The target is the fimbria/pilus periplasmic chaperone of Enterobacter hormaechei.

Target sequence: MRSGLPVPEDRESLLWLNVKGIPATDGSEGKNTMQIAINSKIKLIYRPAALKGQTPESSAEKLKWNLTAKGLQVNNPTPFYMNFSRIEINHQALSGQYFVAPFSTLSISEGVMSPHGKVTWSLINDYGVKGPDKVTSY

Starting minibinder: GEELEDEIEKVIKLLSEIIEELLKDEFIQIQFTALITPDKIIFSLEFVGKDSEERAEKVKEFLKEKFRGYPNTTIKQSNDGDKSKVVIIID

In silico complex, binder last:
């Protein structure tokens, strides 16, 4: 049995890559590392073949938003990473960058001051572009 | 499976080549992400800060030259406030 990378076939996976050739390099011709983004982990999302024809945006309406004692929560019952371009709670834009893993729940502790309200949100699509705004009441 | 490992190796190789070329011009504040789908490999390079749009434009033109002749490759730029993105799409 061989599998160099055991990832589920029924959902997206997130991998962090360390890429060779990033400026932690030799510096022999000047330390160009001082000009460049660091020795960084590069975010890689893998979408298996079983999800062909589907996208985070095509499943976006399945996200469930609920206010709880821990703050506003968003439940992601889908096999996709949901990367938010923007989240506004009651006309107040959140400052953080948020995502929800497949089949997971995220708690958001900033921005919620009211027991009832509206969340305006949008996803980043596969091409890194902001998708359409959606509004959910909680 | 083994196909995933092969695709990841392709991603790593391409990223390394892109980064190596960008280092020659001392581009700064670039953040990389990658997405592998059943039909596409998509790289996103994000530029943040003052002059991000100008820096992204320069990188986009450089990448167009680097990928000249590659079939099924598209390079696009988008701007949003003080952030700009250059996206490489390989079908």
């Amino acid at each position: 049995m061989r599998s160099g990378l055991p990832v589920p076939e029924d959902r997206e996976s997130l991998l962090w890559l360390n890429v060779k050739g990033i400026p932690a390099t030799d510096g022999s011709e000047g330390k160009n590392t001082m000009q460049i983004a660091i020795n960084s982990k590069i975010k890689l999302i893998y979408r298996p073949a079983a999800l062909k024809g589907q996208t985070p945006e095509s499943s976006a309406e399945k996200l469930k938003w609920n206010l709880t004692a821990k703050g506003l929560q968003v439940n992601n019952p889908t096999p996709f990473y949901m990367n938010f371009s923007r989240i506004e709670i009651n006309h107040q834009a959140l400052s953080g960058q948020y995502f929800v893993a497949p089949f997971s729940t995220l708690s958001i502790s900033e921005g919620v001051m009211s027991p009832h309200g509206k969340v305006t949100w949008s996803l980043i699509n596969d091409y890194g572009v902001k998708g359409p705004d959606k509004v959910t009441s909680y | 499976g083994e196909e995933l490992e092969d695709e990841i190796e392709k991603v790593i190789k391409l990223l390394s080549e892109i980064i190596e070329e960008l280092l020659k011009d001392e581009f700064i504040q670039i953040q990389f992400t990658a997405l592998i789908t059943p039909d596409k490999i998509i790289f996103s390079l994000e530029f943040v800060g003052k002059d991000s749009e100008e820096r992204a434009e320069k990188v986009k033109e450089f990448l167009k030259e680097k990928f000249r002749g590659y079939p099924n490759t598209t390079i696009k730029q988008s701007n949003d406030g003080d952030k700009s993105k250059v996206v490489i799409i390989i079908d």

All structures and effects on binding are computed, and none has been tested experimentally.

## Variant 1

Does p.Leu23Tyr/p.Thr33Trp/p.Ile36His weaken the binder's hold? Yes, the predicted hold is weaker than that of the reference, currently the starting design. In the binder's first strand, His36 keeps its backbone hydrogen bonds but loses isoleucine's packing against target Leu44, perhaps being too polar. Trp33 gains target Lys43, loop residue Tyr23 leaves target Gly21 and Pro23, and the binder shifts.

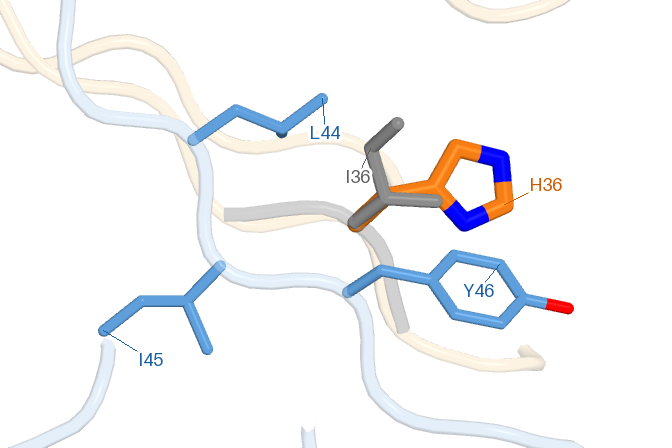
p.Ile36His beside target Leu44, Ile45 and Tyr46, with the old side chain gray, the new one orange and target residues blue. Only one of the repeated predictions is pictured each time, with dashes for its possible hydrogen bonds; the description keeps to bonds found in a majority of the models.

## Variant 2

Is p.Gly1Ser/p.Glu2Leu/p.Ser16Arg expected to enhance or reduce affinity? Neither, and the reference stays. The binder's first two residues and helix position 16 at most graze the target before and after, so probably little is at stake.

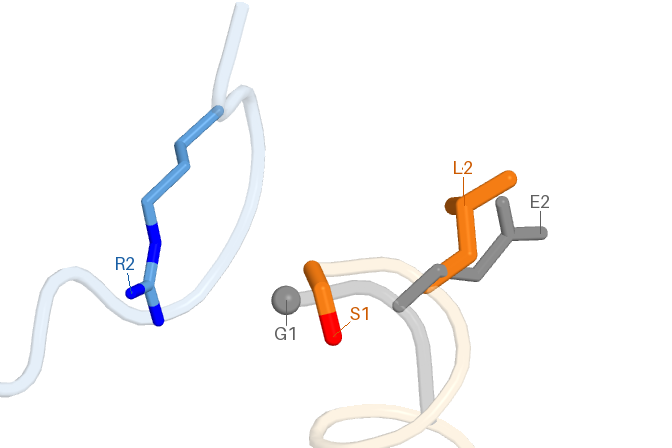
p.Gly1Ser/p.Glu2Leu near target Arg2.

## Variant 3

Should p.Leu15Val/p.Phe32Trp/p.Asp80Gln be considered a downgrade? No, it is a predicted upgrade and becomes the reference. In the binder's first strand, the larger Trp32 keeps target Ile42, adds target Ser40 and forms a backbone hydrogen bond with target Lys43. Val15 retains leucine's contacts, while Gln80 stays off the interface. A smaller helix residue beside a larger strand residue may seat the helix better: binder Ile8, Val11 and Ile12 now meet target Leu17, Leu44 and Val19, respectively.

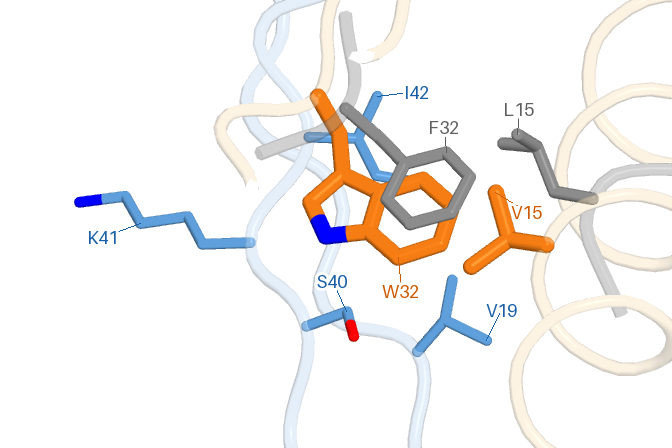
p.Leu15Val/p.Phe32Trp with target Val19, Ser40 and Ile42.

## Variant 4

Is p.Ile19Leu/p.Ala34Ser/p.Ile36Phe a tighter or looser binder than the reference? Much looser, by prediction. Ser34 and Phe36 preserve the strand's contacts, and helix residue Leu19 trades target Gly21 for Val19. However, the new partners of binder Ile8, Val11 and Ile12 are lost, suggesting that the helix sits less well.

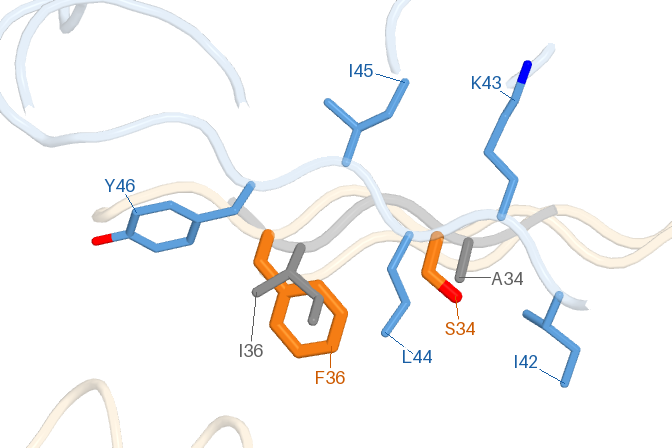
p.Ala34Ser/p.Ile36Phe along target Ile42 to Tyr46.

## Variant 5

Is p.Val11Lys/p.Glu20Arg/p.Lys85Asp favourable for binding? No, it is predicted to be strongly unfavourable. Lys11 replaces a hydrophobic helix contact on target Leu44 with a charge that finds no steady partner. In the binder's fourth strand, the short, acidic Asp85 loses lysine's hydrogen bond to the target Gly128 backbone. Arg20 remains peripheral, and the binder shifts.

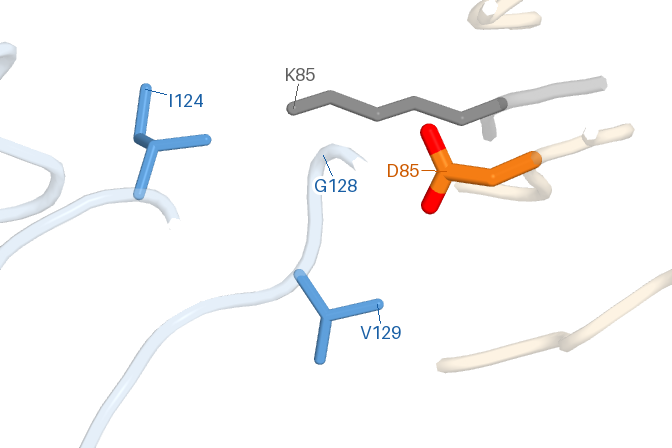
p.Lys85Asp near target Ile124, Gly128 and Val129.

## Variant 6

Does p.Glu5Tyr/p.Ile36Gln/p.Lys40Val loosen the binder's grip? Yes, the predicted grip is far weaker, with no reliable placement on the target. In the reference, helix residue Glu5 touches target Gly4, Ile36 rests on target Leu44 and Tyr46, and loop residue Lys40 hydrogen-bonds to target Tyr127. Glutamine may suit that hydrophobic patch poorly, and valine's side chain cannot hydrogen-bond.

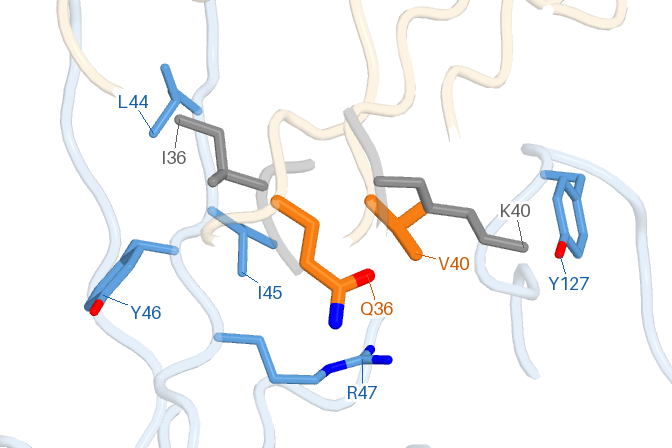
p.Ile36Gln/p.Lys40Val laid onto the reference pose, with target Leu44, Tyr46 and Tyr127.

## Variant 7

Should we expect p.Leu4Met/p.Val11Ala/p.Ile12Val to raise or lower affinity? The expectation is lower affinity. All three edits lie in the binder's helix. Met4 loses target Leu5, Ala11 scarcely reaches target Leu44, and Val12 switches from target Val19 to Leu17. The hydrophobic face probably fits less snugly.

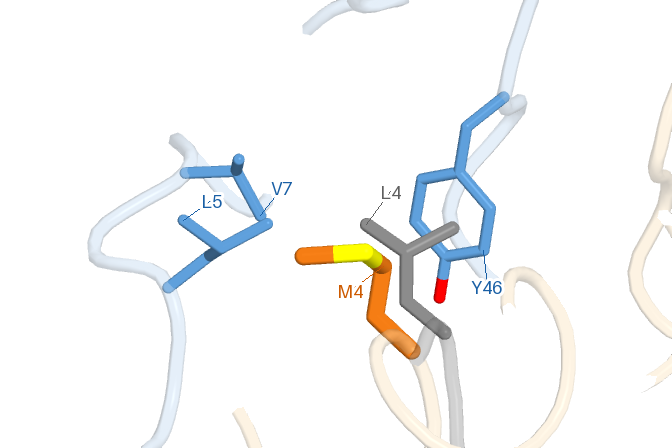
p.Leu4Met with target Leu5, Val7 and Tyr46.

## Variant 8

Is p.Ala34Gln/p.Leu35Tyr/p.Pro38Ile a step down from the reference? Yes, a large predicted downgrade, without a dependable bound structure. Binder Ala34 normally lies against target Leu44, Leu35 against target Ile45, Arg47 and Asp126, and loop residue Pro38 against target Arg47, Ala49 and Lys52. Bulkier side chains may obstruct the pairing of binder and target strands.

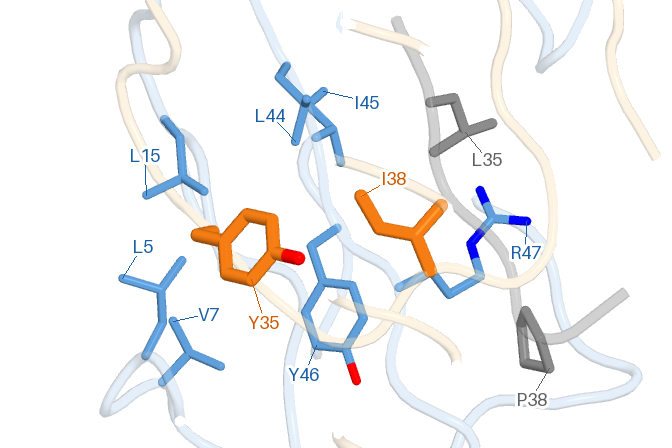
p.Leu35Tyr/p.Pro38Ile laid onto the reference pose, with target Leu44 to Arg47.

## Variant 9

Does p.Lys24Arg/p.Pro38Val/p.Val87Trp bind more tightly or more loosely? More loosely, as modelled. Val38 gives up proline's contact with target Arg47 and may leave its loop less rigid. Trp87, in the fourth strand, gains target Val129, apparently without compensating, while loop residue Arg24 only brushes the target.

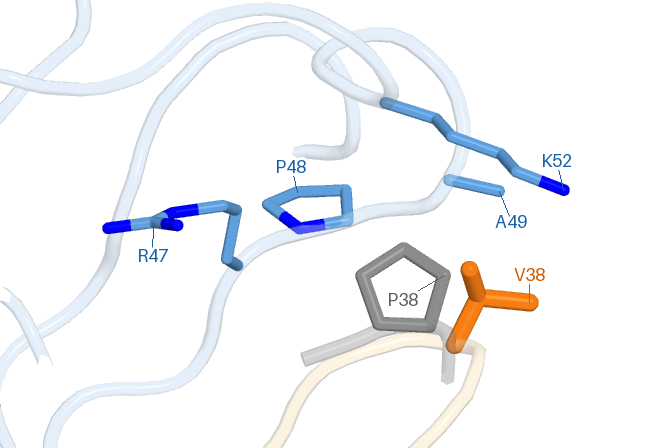
p.Pro38Val with target Arg47, Ala49 and Lys52.

## Variant 10

Is p.Leu4Ile/p.Glu20Tyr/p.Leu22Ile a helpful change? No, the prediction is unfavourable. Ile4, like Met4 earlier, misses target Leu5, hinting that leucine's shape matters. Tyr20 gains target Ala24, but loop residue Ile22 loses the backbone hydrogen bond to that same alanine.

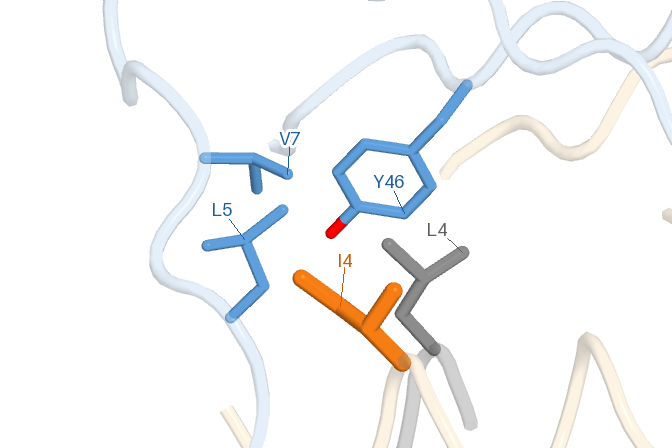
p.Leu4Ile with target Leu5, Val7 and Tyr46.

## Variant 11

Does p.Leu4Lys/p.Ala34Lys/p.Leu35Thr reduce the hold on the target? Yes, the predicted hold falls sharply, and no trustworthy pose emerges. The lysines put charge where binder Leu4 and Ala34 meet hydrophobic target residues, including Val7 and Leu44. Thr35 offers less nonpolar surface to target Ile45. Any of these could contribute.

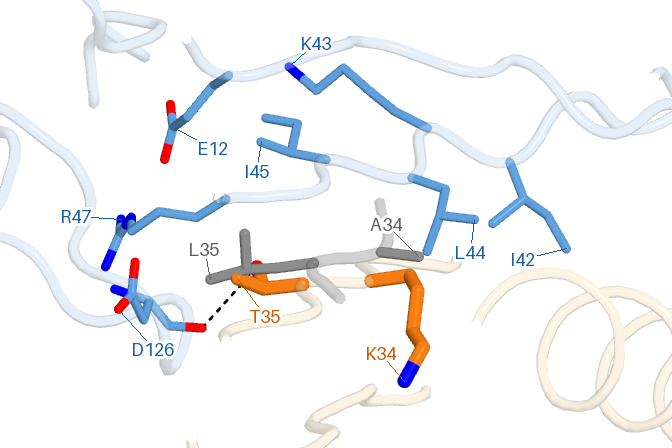
p.Ala34Lys/p.Leu35Thr near target Lys43, Leu44, Ile45 and Asp126.

## Variant 12

Is p.Glu5Pro/p.Ser16Asp/p.Ala34Pro likely to enhance or reduce affinity? It is expected to reduce it greatly. Proline has no backbone NH, and Pro34 accordingly loses the hydrogen bond to target Lys43, though the one to target Ile45 survives. In the helix, Pro5 leaves target Gly4, Asp16 has no steady partner, and the pose shifts.

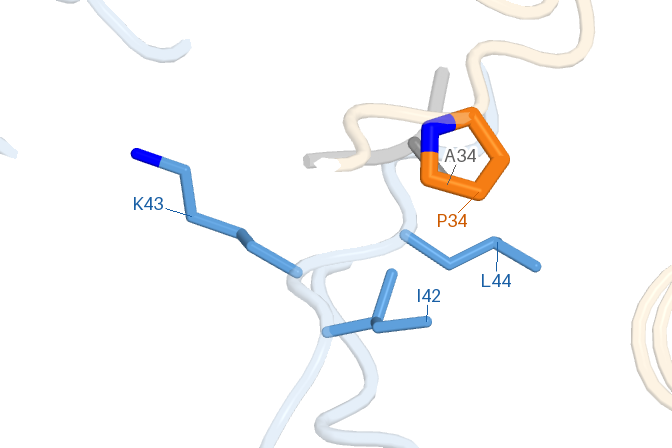
p.Ala34Pro with target Ile42, Lys43 and Leu44.

## Variant 13

Would p.Glu2Leu/p.Ile19Gln/p.Glu20Lys count as a downgrade? No, it is predicted to be a lateral move, so the reference stays. Gln19 exchanges packing on target Gly21 for hydrogen bonds to target Ser40 and the backbone of target Val19 and Ile38. Leu2 and Lys20 lose only glancing contacts. The new bonds may merely repay the cost of removing water from polar groups.

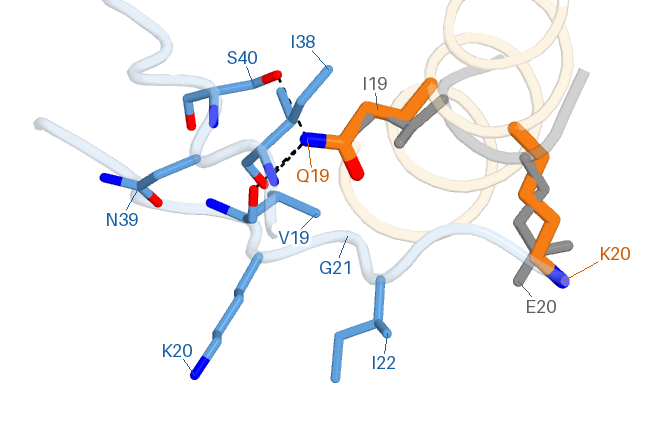
p.Ile19Gln/p.Glu20Lys near target Val19, Ile38 and Ser40.

## Variant 14

Is p.Val11Ile/p.Glu20Gln/p.Ala34Pro tighter or looser than the reference? It is predicted to be far looser, with no credible docking position. Pro34 again removes a backbone donor from the binder's pairing strand, a plausible cause. Ile11 also adds bulk where valine meets target Leu44, while position 20 has little contact to lose.

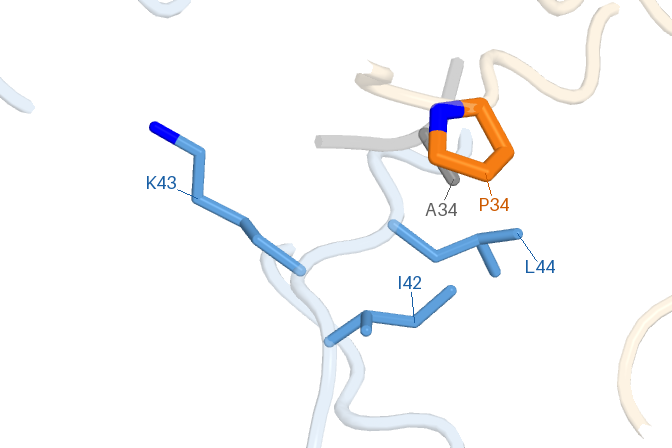
p.Ala34Pro beside target Ile42, Lys43 and Leu44.

## Variant 15

Is p.Ile19Gln/p.Ile28Ser/p.Pro38Glu favourable for binding? Yes, it is predicted to be favourable and becomes the reference. Gln19 packs against target Val19 and hydrogen-bonds to its backbone and to target Ser40. Glu38 gives up target Arg47 but forms a salt bridge with target Lys52, which binder Asp39 relinquishes. Loop residue Ser28 makes no steady contact. Since Gln19 also appeared in a neutral variant, the other edits may matter, but none is isolated.

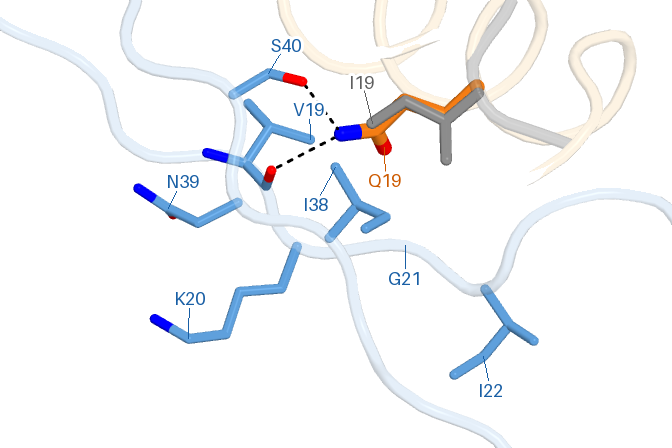
p.Ile19Gln with target Val19, Ile38 and Ser40.

## Variant 16

Does p.Ala34Val/p.Leu35Trp/p.Ile36Tyr weaken the binder's hold? Yes, the predicted hold is much weaker, although the strand's backbone bonds persist. Val34 adds target Ile42, but Trp35 trades target Arg47 and Asp126 for Ile124 and Gly128, and Tyr36 loses target Leu44. Binder Leu22 also loses its bond to target Ala24. The enlarged strand probably fits poorly.

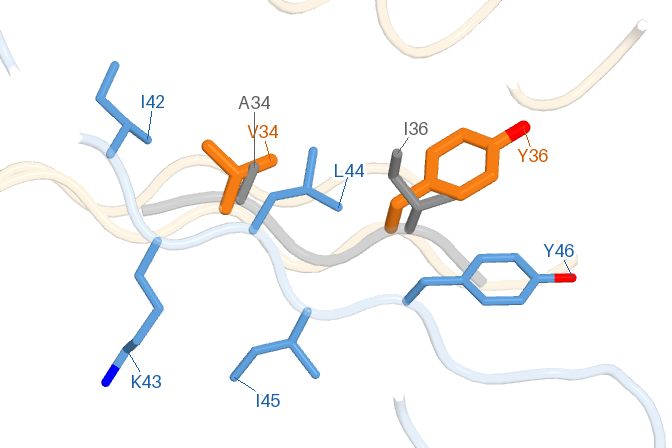
p.Ala34Val/p.Ile36Tyr along target Ile42 to Tyr46.

## Variant 17

Is p.Ile36Asp/p.Ile42Phe/p.Lys85Leu expected to strengthen or weaken affinity? It is expected to weaken it considerably. Asp36 brings charge to a hydrophobic patch and loses target Leu44. Leu85 still touches target Gly128, but its side chain cannot hydrogen-bond. Phe42, in the binder's second strand, keeps target Asp126 and Tyr127, so the other two edits look likelier causes.

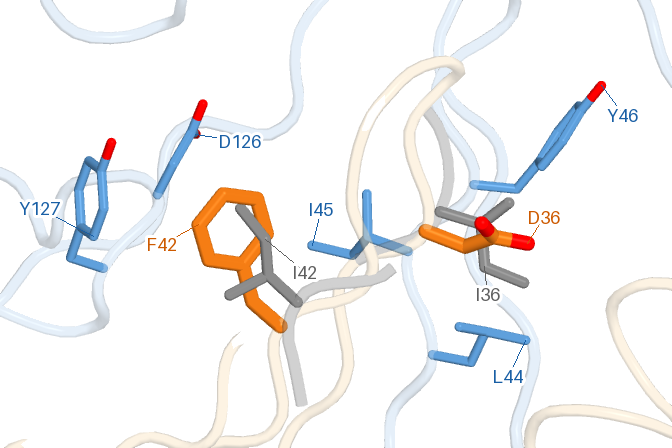
p.Ile36Asp/p.Ile42Phe with target Leu44, Tyr46, Asp126 and Tyr127.

## Variant 18

Should p.Gln19Leu/p.Leu22Thr/p.Glu38Gln be regarded as a downgrade? Yes, a large one by prediction. Leu19 loses the hydrogen bonds to target Val19 and Ser40, Thr22 loses the backbone bond to target Ala24, and uncharged Gln38 cannot form the salt bridge with target Lys52. The binder shifts and sheds helix contacts, suggesting that these polar links help position it.

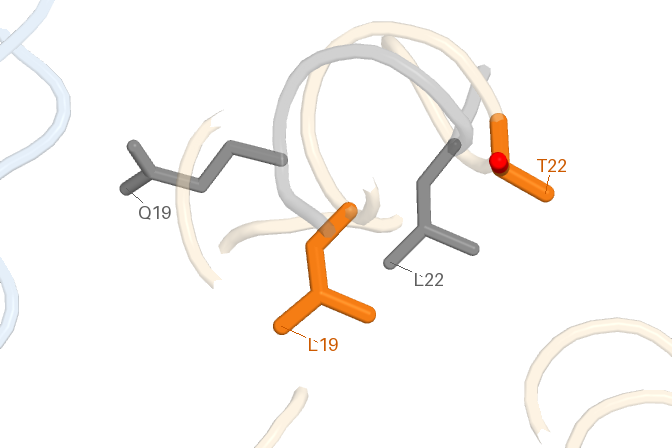
p.Gln19Leu/p.Leu22Thr, with the old binder laid onto the new pose and no target residue near enough to draw.

## Variant 19

Is p.Gln19Glu/p.Leu35Phe/p.Lys85Glu a tighter or looser binder? Much looser, as computed. Glu19 keeps target Ser40 but loses the backbone bond to target Val19, and Glu85 loses the one to target Gly128. Glutamate's side chain cannot donate to a backbone carbonyl, which may explain both losses. Phe35 retains leucine's contacts.

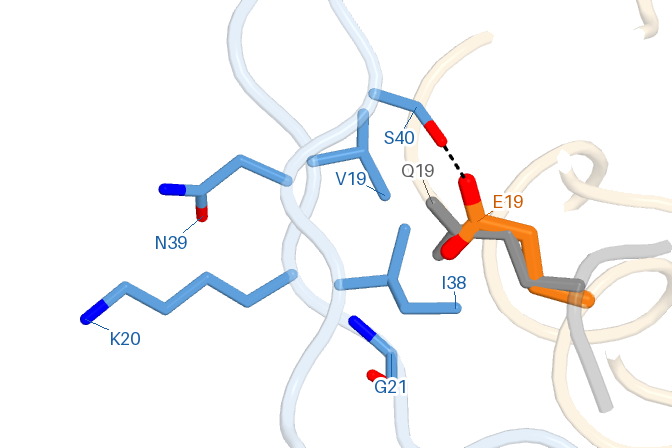
p.Gln19Glu near target Val19, Ile38 and Ser40.

## What the target wants

The best design is variant 15, predicted to bind far better than the start, with a confidently modelled interface. It carries p.Leu15Val/p.Ile19Gln/p.Ile28Ser/p.Phe32Trp/p.Pro38Glu/p.Asp80Gln.

Final sequence: GEELEDEIEKVIKLVSEIQEELLKDEFSQIQWTALITEDKIIFSLEFVGKDSEERAEKVKEFLKEKFRGYPNTTIKQSNQGDKSKVVIIID

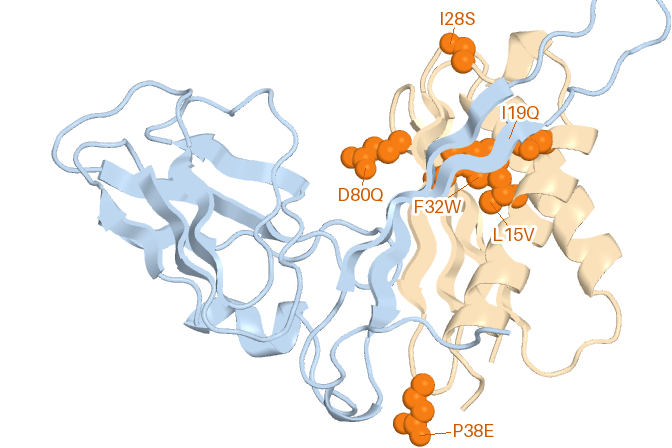
The final complex, with the target pale blue, the binder pale orange and side chains that differ from the start as orange spheres.

Because edits came in groups, single-position preferences are inferences. The predictions favour a binder strand that pairs with target Lys43 to Arg47, carrying a large aromatic Trp32, a small Ala34 and aliphatic Leu35 and Ile36. Beside it, they favour a hydrophobic helix face of Leu4, Ile8, Val11, Ile12 and Val15, covering target Leu5, Val7, Leu17, Val19, Ile42, Leu44 and Tyr46.

Around this core, they favour binder Gln19 bonding to target Val19 and Ser40, Leu22 holding its backbone against target Ala24, acidic Glu38 facing target Lys52, and Lys85 donating to target Gly128. Binder Ile42 and Ile89 supply hydrophobic packing on target Tyr127.

The predictions argue against proline or extra bulk at binder position 34, aromatic or polar replacements at 35 and 36, charge on the helix's hydrophobic face, and loss of the hydrogen-bond donors at 19 and 85.